# Designing a minibinder against acylphosphatase

The target is an acylphosphatase from the Rhizobium/Agrobacterium group.

Target sequence: MQAQREIMVIHGRFDPAPFLAWIVRHARKLGLHNEIAHASGDRIELRTEGPDELLSALEMACLLGPIEAWIDTIDRNLVHEHACDPCSPAFSPPPKNAP

Starting binder: SRLAKTRLLKEKSAETYKKLAKWLKDNPDDPKDSKEEKDRHRYVRILMKVLVGLHGDAKKAVDAAEANGNKLTEKTFEEFAVKENGYKRTLGAQ

In silico complex, binder last:
Amino acid sequence: MQAQREIMVIHGRFDPAPFLAWIVRHARKLGLHNEIAHASGDRIELRTEGPDELLSALEMACLLGPIEAWIDTIDRNLVHEHACDPCSPAFSPPPKNAP
Amino acid sequence: SRLAKTRLLKEKSAETYKKLAKWLKDNPDDPKDSKEEKDRHRYVRILMKVLVGLHGDAKKAVDAAEANGNKLTEKTFEEFAVKENGYKRTLGAQ
């Protein structure tokens, strides 16, 4: 199996709605599975799956995003089976799930 | 600033270019490819040309494309990258 499962965390300043549309469009062209775990004006978290080379292409597409999107860092972290336990609450969805 | 974004892009571009070149070698074009797979190969090649421009300047990216028999100007290459893949002002990102 050539596919890798990663969490990609994008830090910066952007308008999340159009930037997510950019990310989704480019991930689809690359044939990558892409799921949005978090989205705000300064942080986007993606669960991604695909070949390392094409995940790196998606990372570049994010860096090359609309000129209005300012990217500080992009972190890529492999998903491990033990990461399924709730032992990492720091990466939980924001507790501000308002009613 | 723009200098920090340009520096990050330049550091990543060479590494990513090498990965995509390897991916194309490992996944060569095939007349039996689906439309989706053909589009993916095209996207990868477009991105590699964009990365050449980011690693050098936009003139060098155009010159390299012309050496390969493509008649691209800097403006035409940017329009191609933007229209086909939605990149904005990726050529000359300084």

All structures and outcomes here are computed rather than measured, so real binding may differ.

## The first helix's tip and the third helix

What does R2Y/K5G do at the start of the binder's first helix?

Predicted affinity is about the same, so the starting design remains the incumbent. Y2 rests against target W70, which arginine only grazed, while G5 gives up lysine's hydrogen bond to the target's A69 backbone. The gain and loss may cancel.

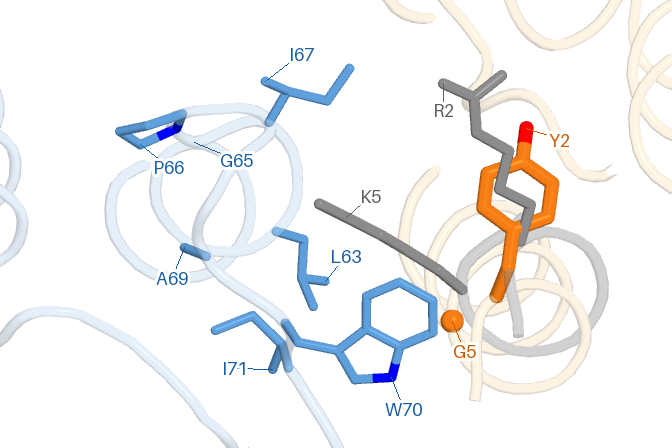
R2Y/K5G near target A69, W70 and I71, with old side chains gray, new ones orange and target residues blue. Throughout, dashed lines are the polar contacts of just the one model drawn; the text follows the consensus of the predictions, so the two can differ.

How does K5M/V44W fare?

It is predicted to bind more weakly. M5 loses the bond to target A69, while W44, on the second helix, turns faint contact with target L30 and L54 into packing and hydrogen-bonds to the L30 backbone. The binder shifts, perhaps to accommodate tryptophan's bulk, though neither change is tested alone.

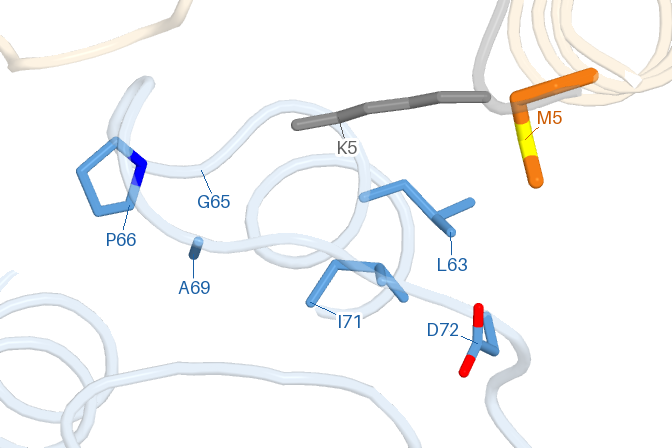
K5M beside target A69, I71 and D72.

Does N85V, on the third helix, matter?

Predicted affinity holds level. Neither asparagine nor valine makes lasting contact with the target, which probably explains the indifference.

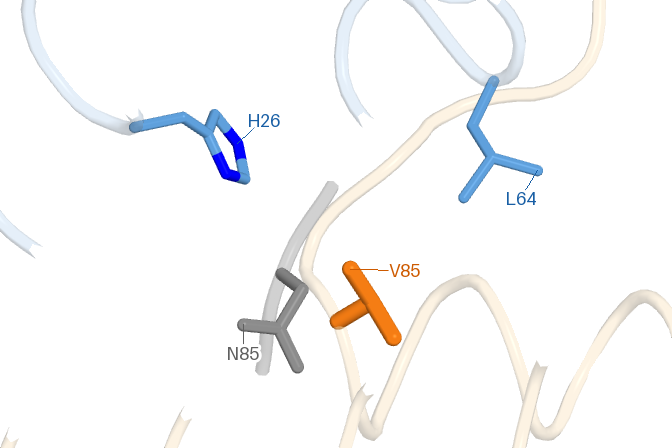
N85V with target H26 and L64, the old binder overlaid on the new pose.

What about E84D/K88M on the same helix?

The pair is predicted to bind more tightly and becomes the incumbent. D84 brushes target L64 where glutamate had no stable contact, and M88 loses lysine's light touch on target W22. The binder repositions, but these sparse contacts do not explain the gain.

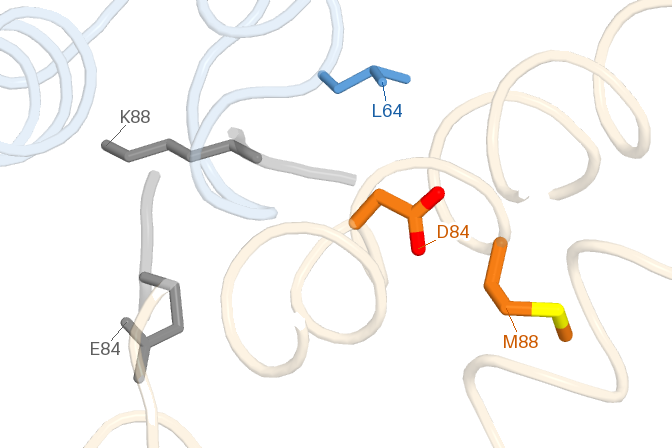
E84D/K88M near target L64, with the old binder superimposed on the new pose.

## The second helix and the tail

What follows from Y43N?

Predicted affinity is lower. Tyrosine hydrogen-bonds to target H26 and lies against H26, K29 and L30, whereas asparagine keeps only the K29 contact, and the pose moves. A short amide apparently cannot cover this surface as the aromatic ring does.

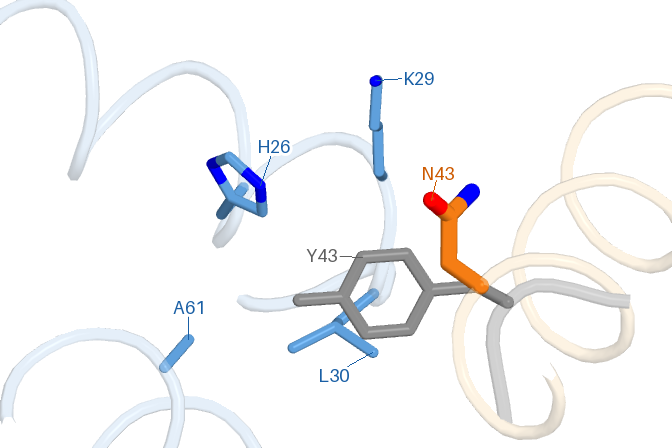
Y43N facing target H26, K29 and L30.

How does the second helix take V44R/V50A?

The design is predicted to bind more weakly. Like tryptophan earlier, R44 presses on target L30 and L54 and bonds to the L30 backbone, while binder R40 loses its hold on L30. A50 gives up a marginal contact with target L64. Large residues at binder position 44 may crowd their neighbors, but V50A could also contribute.

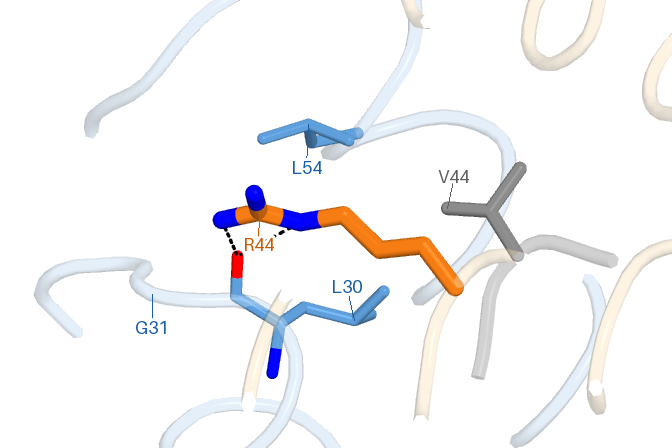
V44R beside target L30, G31 and L54.

What happens with Q94V at the binder's last residue?

Predicted affinity is higher, making this the incumbent. Glutamine had no persistent contact, but the V94 backbone hydrogen-bonds to target R25 and K29. Binder M88 also gains packing against target P66 and I67, and binder L91 against target A61. Since the new bonds use the main chain, valine may help by changing how the tail lies.

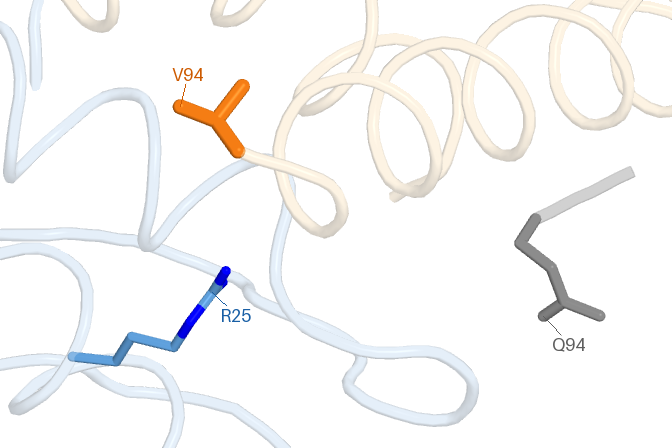
Q94V near target R25, with the old binder laid over the new pose.

## The first two helices and their connecting loop

What is the effect of K19H/R40W?

The binder is predicted to bind much more weakly. H19 keeps lysine's contacts with target E53 and S56 and avoids its like-charge approach to R76, but loses the salt bridge to D52. W40 lies against target L30 and G31 without arginine's backbone bond. The lost charge pair and the added bulk are both plausible causes.

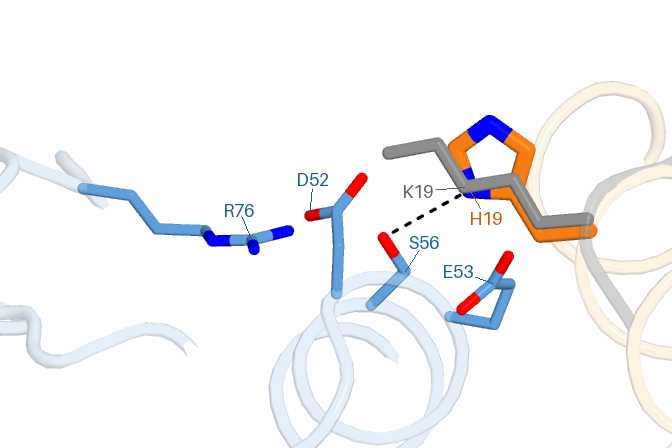
K19H among target D52, E53, S56 and R76.

What comes of replacing aromatic rings with W23M/Y43L?

Predicted affinity is far lower. M23 still meets target E53 and L54 and adds M1, but L43 loses tyrosine's packing and hydrogen bond with target H26. The salt bridge from binder K22 to target E53 also disappears, as does binder R40's bond to target L30. The result agrees with Y43N, although W23M may share responsibility.

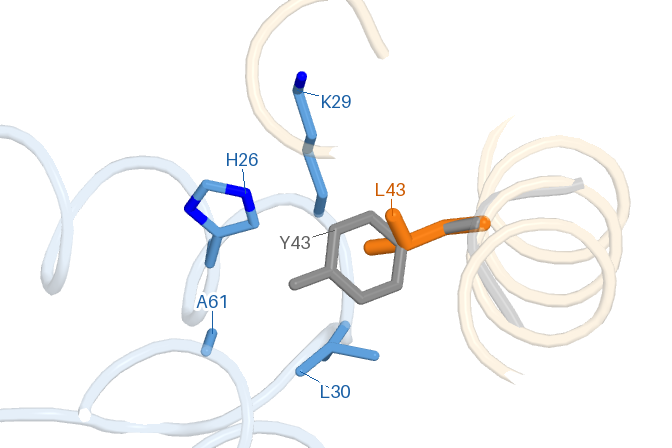
Y43L alongside target H26, K29 and L30.

Where does L20K/R40N lead?

This design is predicted to bind far more weakly. L20 sat against target E53 and A57, whereas lysine only skims E53. N40 loses arginine's contacts with target L30, and the binder adopts a different pose. Placing a charge at a hydrophobic contact and shortening residue 40 could each unsettle the interface.

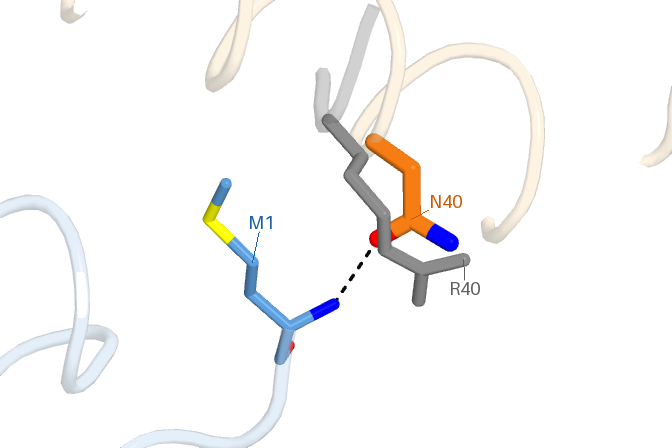
R40N with target M1, the old binder overlaid on the new pose.

And P31E, in the binder's loop?

Predicted affinity is essentially unchanged. Neither proline nor glutamate engages the target steadily, so the added charge seems to find no partner.

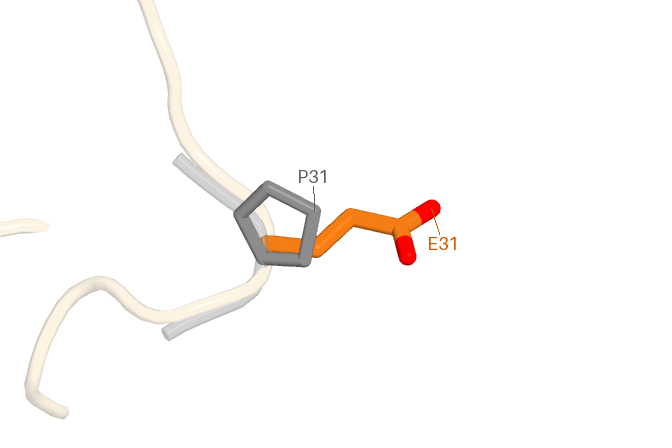
P31E, with no target residue near enough to draw.

## Contacts around target L64, L30 and R25

What does D84L/M88K do on the third helix?

It is predicted to bind more tightly and takes over as the incumbent. L84 packs against target L64, which aspartate only brushed. M88 had come to rest on target W22, L64, P66 and I67; lysine instead hydrogen-bonds to the backbone of L64, P66, I67 and A69 while lying along that loop. Binder N85 and R89 gain contact with target I67, though the tail loses its bond to target K29. Leucine suits a hydrophobic neighbor and lysine's amine suits backbone carbonyls, but the trial cannot divide the credit.

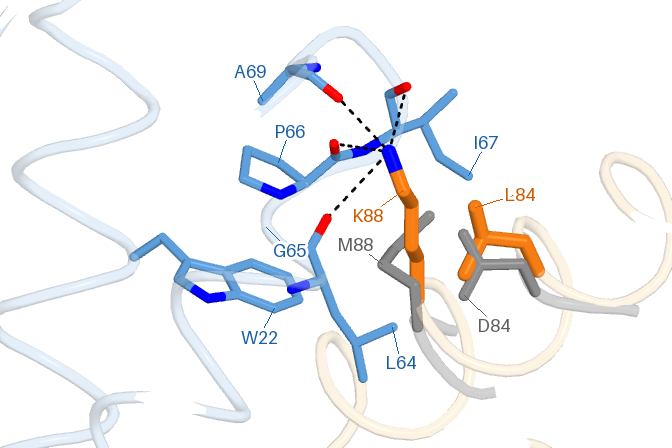
D84L/M88K against target L64, G65, P66, I67 and A69.

How does E36S/R40M compare?

Predicted affinity stays about level. S36 drops a glancing contact with target G31, and M40 keeps the packing on target L30 without arginine's hydrogen bond. That bond therefore looks dispensable in this design.

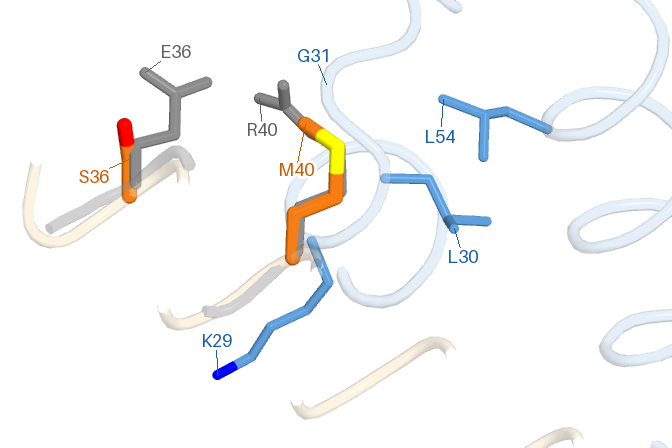
E36S/R40M near target K29, L30, G31 and L54.

What about R40L/V94Q?

It is predicted to bind about as tightly as the incumbent. L40 trades the bond to target L30 for added packing on target L54. Q94 keeps the tail's backbone bond to target R25 and regains the one to K29, so these bonds do not seem to require valine.

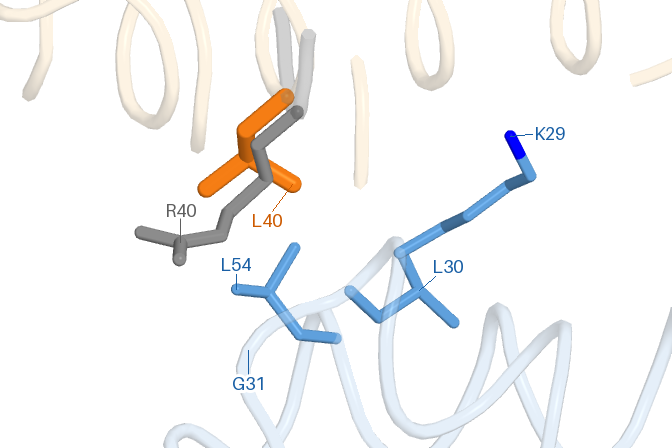
R40L beside target L30 and L54.

Does A93K make a difference?

Predicted affinity scarcely moves. Alanine and lysine both just graze target R25, so the longer side chain appears to add nothing.

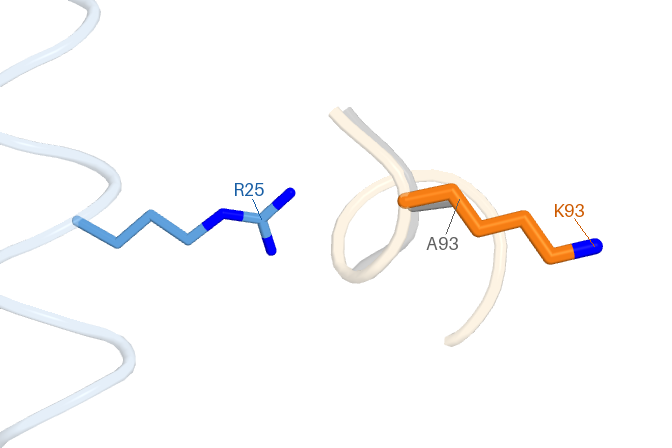
A93K next to target R25.

What results from L20R/R40W?

Predicted affinity is much lower. R20 leaves leucine's place on target A57 for L54, and W40 contacts target L30 without the hydrogen bond. Since methionine and leucine are tolerated at binder position 40, the charge at 20 or tryptophan's bulk is a likelier cause than the missing bond.

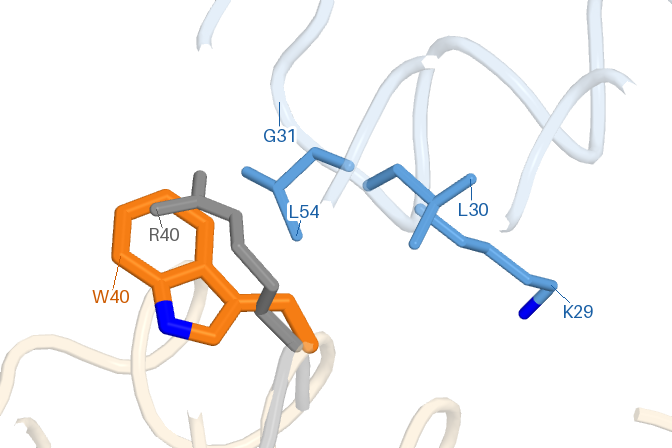
R40W near target K29, L30, G31 and L54.

How does V50M turn out?

The design is predicted to bind about equally well, and the incumbent stays. Methionine settles against target L64, which valine hardly reached, but binder L91 leaves L64 for target H26 and A61. The contacts may simply be redistributed.

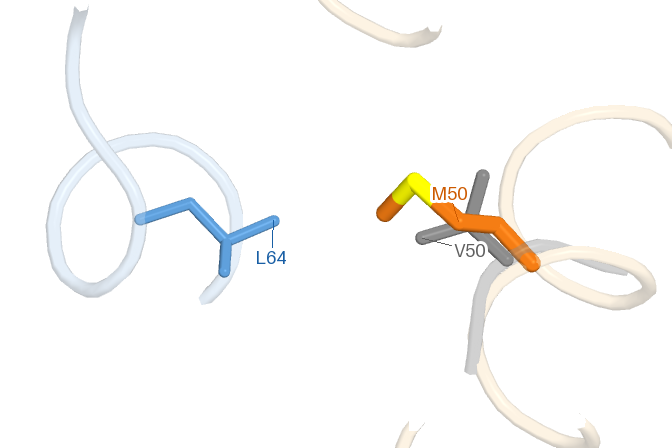
V50M beside target L64.

## The whole interface

The best design is the incumbent produced by D84L/M88K, and it is predicted to bind far more tightly than the start. With lysine restored at binder position 88, its net changes are E84L/Q94V.

Final binder: SRLAKTRLLKEKSAETYKKLAKWLKDNPDDPKDSKEEKDRHRYVRILMKVLVGLHGDAKKAVDAAEANGNKLTEKTFEEFAVKLNGYKRTLGAV

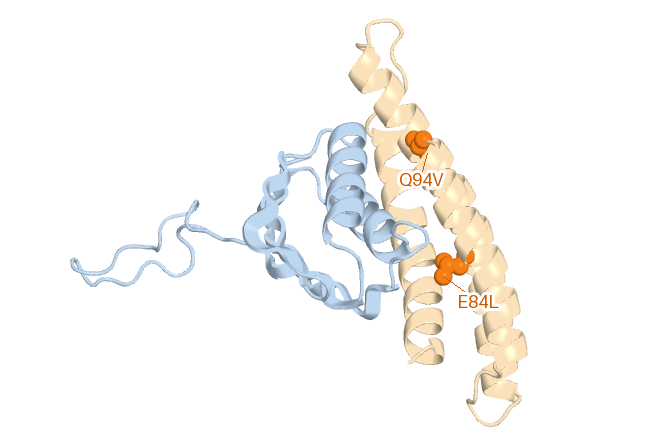
The final complex, with the target pale blue, the binder pale orange and side chains that differ from the start as orange spheres.

The predictions favor hydrophobic side chains along the target helix bearing A57, M60 and L64, supplied by binder L20 and L84 and by the untested L47 and L51. Beside these they favor lysines, with binder K19 pairing with target D52 and binder K88 bonding to the backbone from target L64 to A69. They also favor aromatic residues, with binder Y43 against target H26, K29 and L30 and binder W23 against target E53 and L54. Of these positions, only 43 is tested alone.

In the models, the binder's tail benefits from backbone bonding near target R25, and binder position 40 accepts arginine, methionine or leucine against target L30. On the evidence of paired changes, the predictions favor avoiding a positive charge at binder position 20, large residues at 44, and tryptophan or asparagine at 40.